# Side-chain changes in a minibinder against a sigma-70 factor

The target was an actinomycete sigma-70 factor of DNA-directed RNA polymerase, or possibly one domain of it. Its site was a largely helical surface of leucines, other aliphatic residues and tyrosines, with several charged side chains among them.

Target sequence: MGWPPKNFPSRPNPHPPSPVYPYVNRYEGFEEFVRARGAALSRTAYLLCGDHSAAEELVQDSLARAAGHWRRIVNTNPEGYVRKIMVNQHTSWWRRVGRRERPYADLTAVMEGGRDDAQVTTERLALVTALAALAPKQRAVIVMRYYEDMSQAEIAEVLGVTTGTVKRNTYDALRKLRALLPTLDLEPEAGR

Starting binder, 64 residues: MFKKLLELAKKELKKLGGSEEMLEEVEKALEVVDDDDEDDEDVIYLAMSVILKVIYFIPYKNKR

Computed backbone of the complex, before any changes:
């Protein structure tokens, strides 16, 4: 019985189930995690990207990478691990290319394209504009500190920087928001 | 700074029909936040956390 497969084209199963055993056990709890925490991760991604489509892509890519490491992280901090992937992928993407290929004009075209998913942002909400004006790392630090309630030490670990660098980025982000405030205030007479 | 950002958040929530729960959270922050305390981490945390929640809420309110 040494070589029946060659004369057996209807036998498509040369791959034994042994890879399936580790695969099934390796992903136990992952779908439950995504169901339980996916919405929170999507909120973080939206605050980082400012665009629903980009945020959805970021979440999906980050979850796929976390799934490949699931066995190692499931009993520690899988949500923190996914957030780390999201933030680093987001800041790395801006560093390499995407800034030139995704100008505000592309975002405008998507918003005007008639897809309901993006129509909410056609009015250029002032608060969204302010957040979008921050550099990607500055935005990430603000979101992690004040939305995710992460400590400066936790943020530093995620970004691979010192806590001093986190403090500086936080300060710079808040300074940028203060500088932008006059352009966001559409009613200057409110100060009567 | 934070008072003006919170007032902008309140204005944008009202324009978009934001929930009364979110409007109440913004109003509570406005009662506590003082622009003289802009270096106080507790003040910064309170104001920024509310502002970021508003930013997230706005796009989801108009979805579909």
């Amino acid at each position: 019985m040494g070589w029946p497969p060659k004369n057996f084209p209807s036998r498509p199963n040369p791959h034994p189930p042994s890879p399936v055993y580790p695969y099934v056990n390796r992903y136990e709890g992952f779908e439950e995690f995504v169901r339980a925490r996916g919405a929170a991760l999507s909120r973080t991604a939206y605050l980082l990207c400012g665009d629903h489509s980009a945020a959805e892509e970021l979440v999906q890519d980050s979850l796929a990478r976390a799934a490949g490491h699931w066995r190692r992280i499931v009993n520690t901090n899988p949500e923190g691990y996914v957030r780390k992937i999201m933030v680093n992928q987001h800041t790395s993407w801006w560093r390499r290319v995407g800034r030139r290929e995704r100008p505000y004009a592309d975002l405008t075209a998507v918003m005007e394209g008639g897809r309901d998913d993006a129509q909410v942002t056609t009015e250029r909400l002032a608060l969204v504009t302010a957040l979008a004006a921050l550099a990607p790392k500055q935005r990430a630090v603000i979101v992690m500190r004040y939305y995710e309630d992460m400590s400066q030490a936790e943020i530093a670990e995620v970004l691979g920087v010192t806590t001093g660098t986190v403090k500086r980025n936080t300060y710079d982000a808040l300074r940028k928001l203060r500088a932008l405030l006059p352009t966001l205030d559409l009613e200057p007479e409110a100060g009567r | 700074m934070f008072k003006k950002l919170l007032e902008l958040a309140k204005k944008e929530l009202k324009k978009l029909g934001g929930s009364e729960e979110m409007l109440e959270e913004v109003e509570k922050a406005l009662e506590v936040v003082d622009d003289d305390d802009e270096d106080d981490e507790d003040v910064i945390y309170l104001a920024m956390s509310v502002i970021l929640k508003v930013i997230y809420f706005i796009p989801y309110k108009n979805k579909r």

The binder met this surface mainly through its first and third helices. All structures and binding effects described here were computed, not measured. Each variant was made from and compared with the reference, meaning the best design up to that point.

1. After changing binder Glu12 to Ile and Leu52 to Glu, predicted binding was far looser. No reliable pose emerged. Leu52, on the third helix, had sat among target Leu47, Leu131, Ile142, Tyr146 and Tyr147, and burying a carboxylate there was probably costly. Glu12's hydrogen bond to the backbone of target Ala126 may also have mattered.

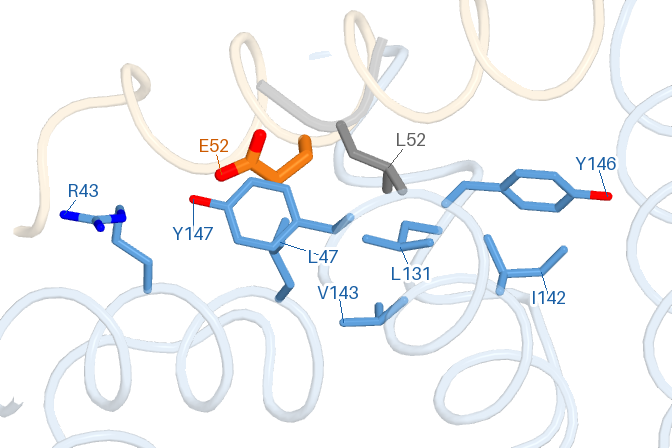
Leu52 to Glu, laid onto the reference pose near target Leu47, Ile142 and Tyr146, with the old side chain gray, the new one orange and target residues blue. In every panel, a dashed line is a polar contact in that particular model; the discussion ignores those that don't recur across predictions.

2. The computed effect of binder Leu8 to Lys and Ile58 to Lys on binding was negative. On the first helix, residue 8 left target Ala126 and Leu127 for Asp185; on the third, residue 58 left target Leu125 for Val120 and Arg124. The pose shifted, and a new salt bridge from binder Lys53 to target Asp149 apparently did not repay the lost hydrophobic packing.

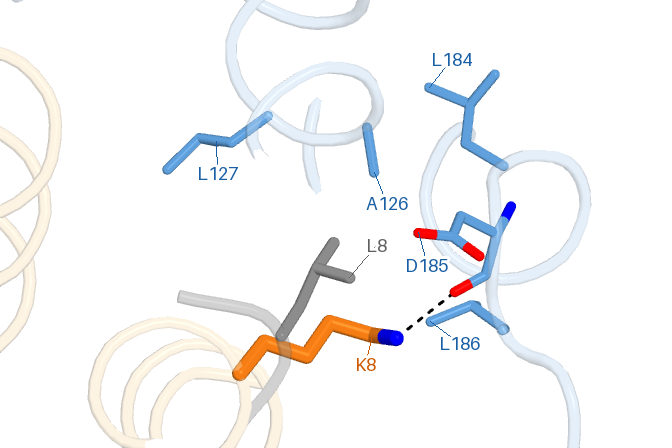
Leu8 to Lys, with target Ala126, Leu127 and Asp185.

3. The variant with Ala9 to Glu and Ile58 to Trp looked like a worse binder than the reference in the prediction. Residue 9 still only grazed target Leu127, while Trp58 kept target Leu125 and added Arg124. However, binder Leu8 lost target Leu127 and binder Met48 lost target Leu177, suggesting that the larger side chains unsettled packing elsewhere.

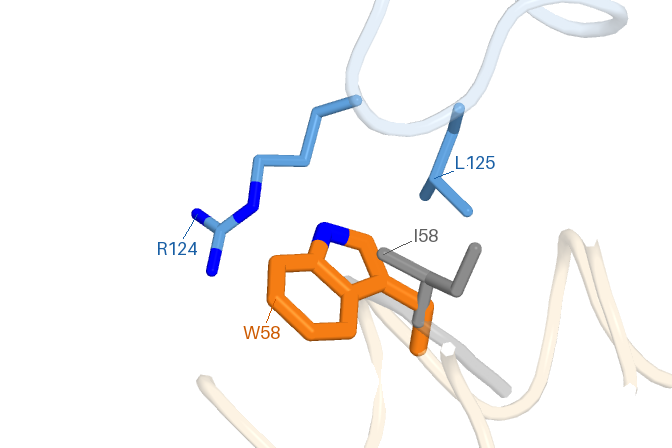
Ile58 to Trp, with target Arg124 and Leu125.

4. Introducing Tyr56 to Glu and Ile58 to Val on the binder's third helix gave no real shift in expected binding. Glu56 gave up target Tyr46 but lay against Leu47, Tyr147 and Arg43, whose positive charge may have accommodated it. Val58 still reached target Leu125. Neither change was kept.

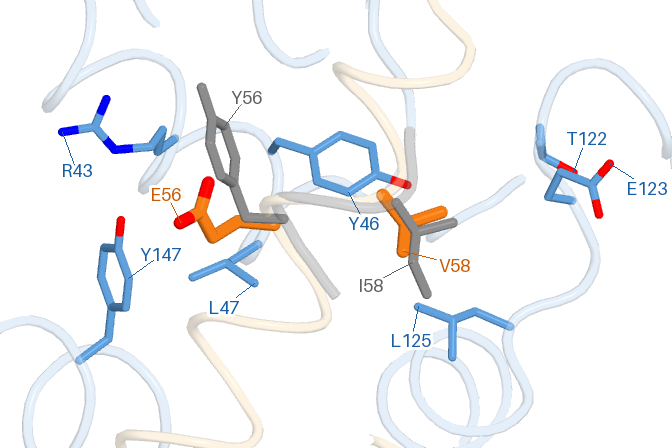
Tyr56 to Glu and Ile58 to Val, with target Arg43, Tyr46 and Leu125.

5. With Ile44 to Met and Leu52 to Phe, the binder was predicted to bind much more loosely. The complex could not be modelled with confidence. Ile44 had rested on target Tyr146 and Leu174, and Leu52 also touched Tyr146, so reshaping both may have spoiled the seating of the third helix.

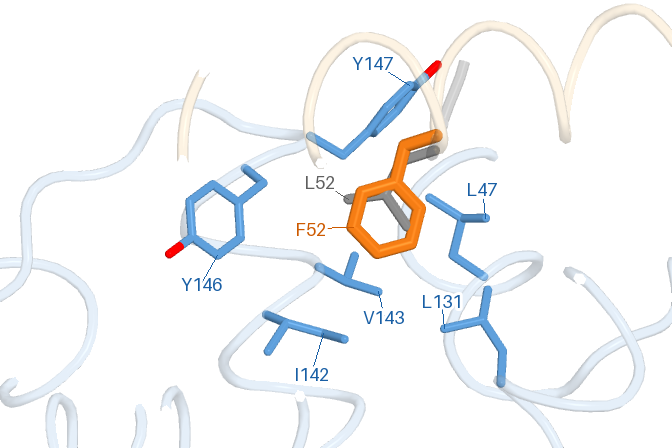
Leu52 to Phe, with target Leu131, Ile142 and Tyr146.

6. The predicted effect of binder Leu8 to Ile and Asn62 to Leu was neutral. Ile8 retained target Leu127 and exchanged Ala126 for Leu184 and Asp185. Residue 62, late in the third helix, had only brushed target Val120 and now had no steady partner, so its added hydrophobic surface seemed to go unused. The starting design remained the reference.

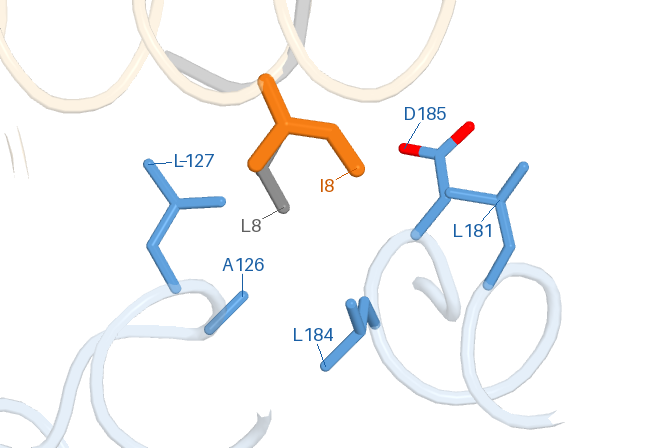
Leu8 to Ile, with target Leu127, Leu184 and Asp185.

7. As modelled, the variant with Tyr45 to Ile and Ile55 to Arg looked like a far worse binder than the reference. It had no trustworthy pose. On the third helix, Tyr45 had contacted target Tyr146 and Asp149, while Ile55 had nestled among target Leu47, Leu127 and Leu131. A long, charged arginine among those leucines was the likelier culprit, though it was not tested alone.

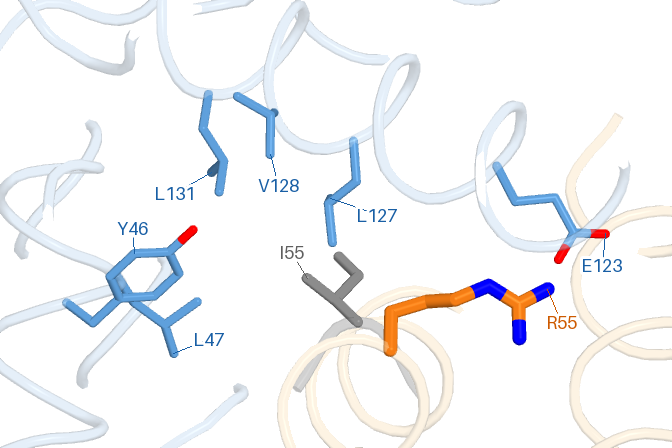
Ile55 to Arg, with target Leu47, Leu127 and Leu131.

8. Putting Lys11 to Arg and Tyr60 to Phe into the binder left computed binding about where it was. Unlike the lysine, Arg11 engaged the target from the first helix, touching Leu186 and forming a salt bridge with Glu187. Phe60, lacking the hydroxyl, nearly lost target His52. Gain and loss may have cancelled, or both may have been minor, and neither change was carried forward.

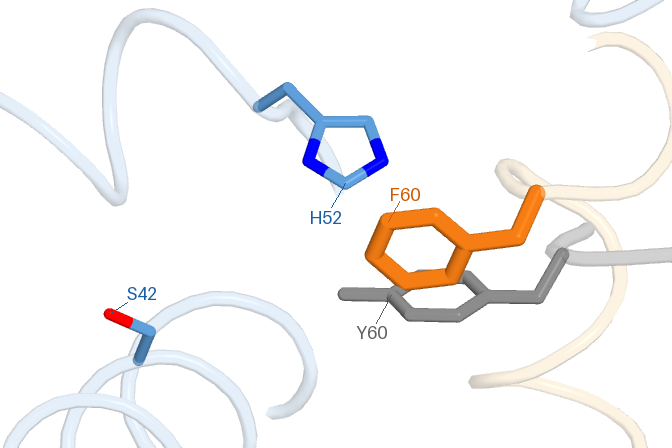
Tyr60 to Phe, with target Ser42 and His52.

9. After Tyr45 to Val and Pro59 to His, the binder was expected to bind tighter. Val45 kept target Tyr146 and let go of Asp149. Where Pro59 had touched only target Tyr46, His59 also reached Gly50 and Val128. Binder Ile58 gained target Leu127 and Val128, although binder Tyr60 lost target His52. Removing a proline may have relaxed the third helix while filling more of the site, but the valine's share could not be separated. This variant became the reference.

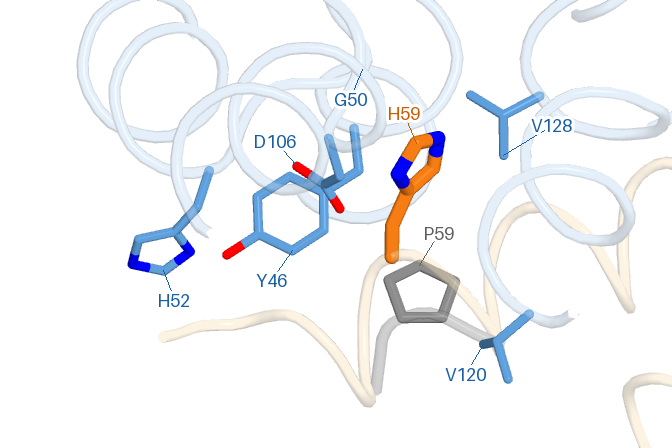
Pro59 to His, with target Tyr46, Gly50 and Val128.

10. The modelled effect of binder Ala9 to Ile and Lys63 to Ile was strongly negative. Ile9 and Leu5 now pressed on target Leu127, but binder Leu8 lost that contact, and binder Ile58 lost both it and target Val128. Near the binder's C terminus, residue 63 came away from target Tyr46. Bulk at position 9 may have displaced more useful packing.

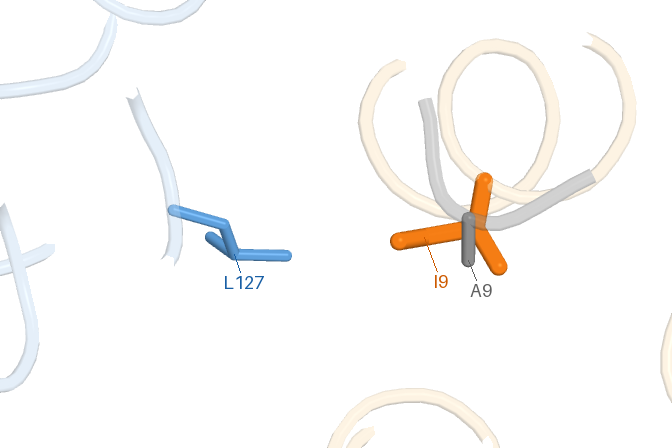
Ala9 to Ile, with target Leu127.

11. The variant with Met1 to Glu and Leu5 to Pro was predicted to be a much worse binder than the reference. Met1, in the N-terminal loop, had lain across target Leu177, Arg178 and Leu181, whereas Glu1 found no lasting contact. Pro5 touched target Leu181, but binder Lys4 lost it, and the salt bridge from binder Glu38 to target Arg178 broke. Losing a hydrophobic anchor and putting proline into the first helix could each have contributed.

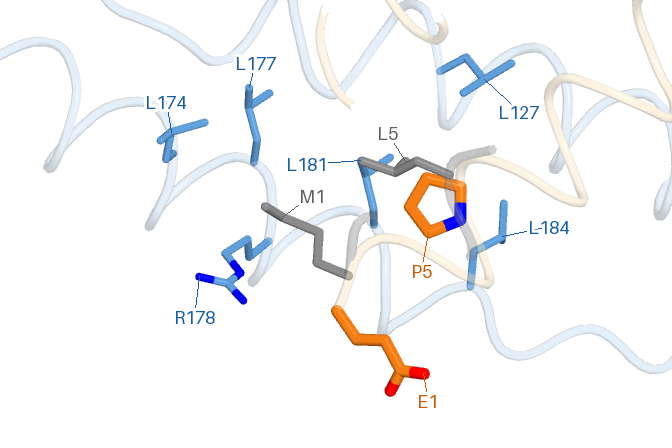
Met1 to Glu and Leu5 to Pro, with target Leu177, Arg178 and Leu181.

12. Introducing binder Glu12 to Gln and Leu52 to Phe brought a decline in predicted binding. Gln12 removed a like-charge approach to target Glu123 and hydrogen-bonded to its backbone instead of Arg124's, which seemed benign. Phe52 added target Leu47 and Val143, but binder Met48, Lys53 and Tyr56 lost target Leu177, Tyr147 and Leu47, respectively. The ring probably gained its contacts at its neighbours' expense.

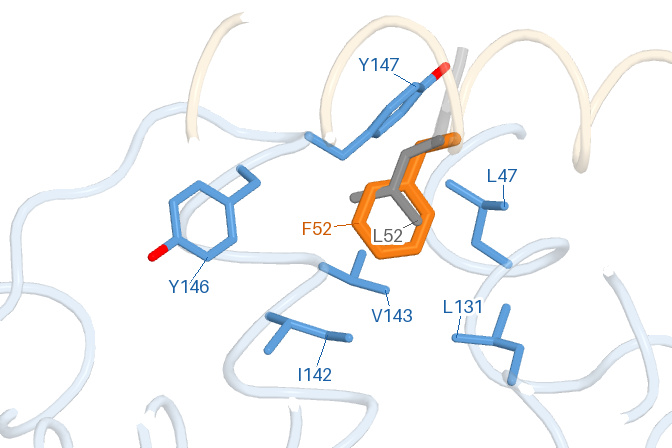
Leu52 to Phe, with target Leu47, Val143 and Tyr147.

13. After Leu8 to Val and Ala9 to Leu, the binder's computed hold was far looser. The shorter Val8 moved from target Leu127 to Glu123, while binder Leu9 and Leu5 took over Leu127, much as in variant 10. Binder Ile55 lost target Leu47, binder Lys4 lost target Leu181, and binder Asp39 replaced Glu38 opposite target Arg178. Again, a larger residue 9 appeared to disturb the wider interface.

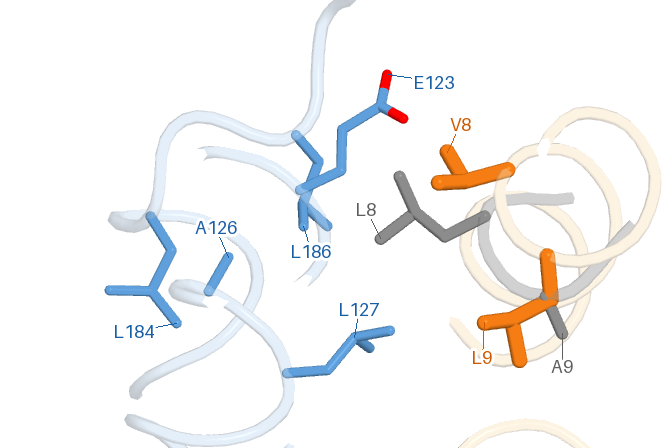
Leu8 to Val and Ala9 to Leu, with target Glu123 and Leu127.

14. The expected effect of binder Leu8 to Gln and His59 to Leu on binding was positive. Gln8, though polar, still lay against target Leu127. Leu59 kept target Tyr46, Gly50 and Val128 and added Leu47, while binder Tyr60 gained target Tyr46. An aliphatic side chain plausibly suited this nonpolar patch better than histidine, although Gln8 may have helped too. Both changes passed into the new reference.

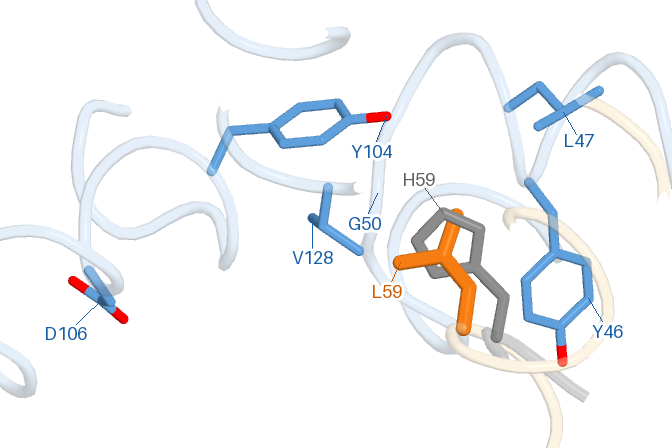
His59 to Leu, with target Tyr46, Leu47, Gly50 and Val128.

15. The variant with Leu52 to Ile and Lys63 to Asn looked, in the model, like a worse binder than the reference. Ile52 gained target Leu47 but lost Leu131 and Tyr146. Asn63 stayed on target His52, while binder Tyr60 lost target Tyr46. Since isoleucine matches leucine in size but branches nearer the backbone, shape seemed to matter at position 52.

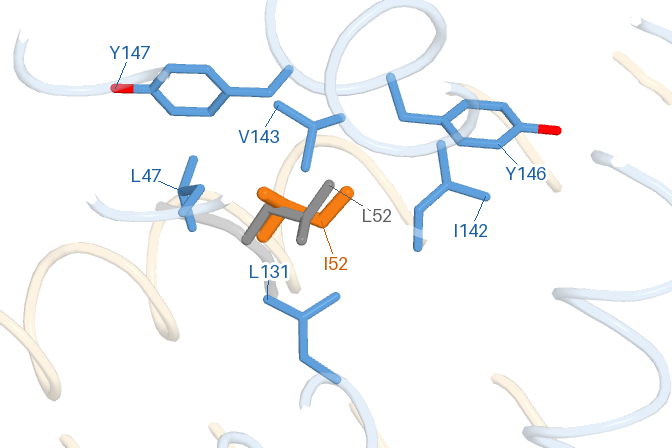
Leu52 to Ile, with target Leu47, Leu131 and Tyr146.

The best design overall was variant 14, predicted to bind far better than the start, with a confidently modelled interface. Its net changes were Leu8 to Gln, Tyr45 to Val and Pro59 to Leu.

Final sequence: MFKKLLEQAKKELKKLGGSEEMLEEVEKALEVVDDDDEDDEDVIVLAMSVILKVIYFILYKNKR

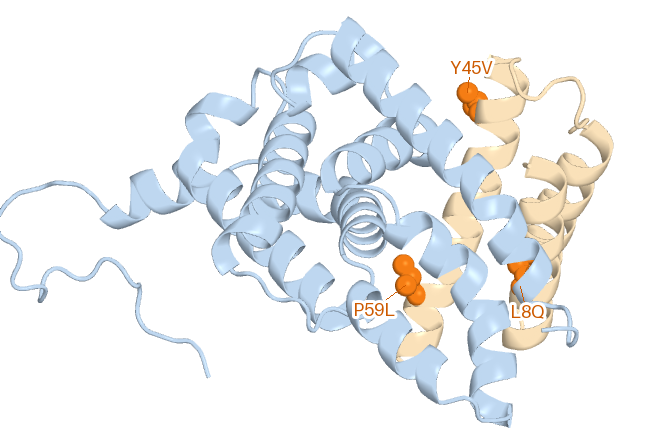
The final complex, with the target pale blue, the binder pale orange and the changed side chains Gln8, Val45 and Leu59 as orange spheres.

Because changes always came in pairs, preferences at single positions remained inferences. The predictions favored a continuous hydrophobic face on the binder's third helix: Ile44, Val45 and Met48 on target Tyr146, Leu52 between target Leu131 and Tyr146, and Ile55, Ile58 and Leu59 across target Leu47, Leu127 and Val128. Leucine fared best at both 52 and 59, while a modest aliphatic residue suited 58. Around this face, the favored design kept hydrophobic Met1 on target Leu177 and Leu181, an uncharged residue 8 long enough to reach target Leu127, and salt bridges from binder Glu38 and Glu41 to target Arg178 and Arg145. Binder positions 11, 56, 60 and 62 appeared more forgiving. The predictions argued against charge at binder positions 1, 52, 55 and 58, aromatic bulk at 52 or 58, enlarging Ala9, and proline within either contacting helix.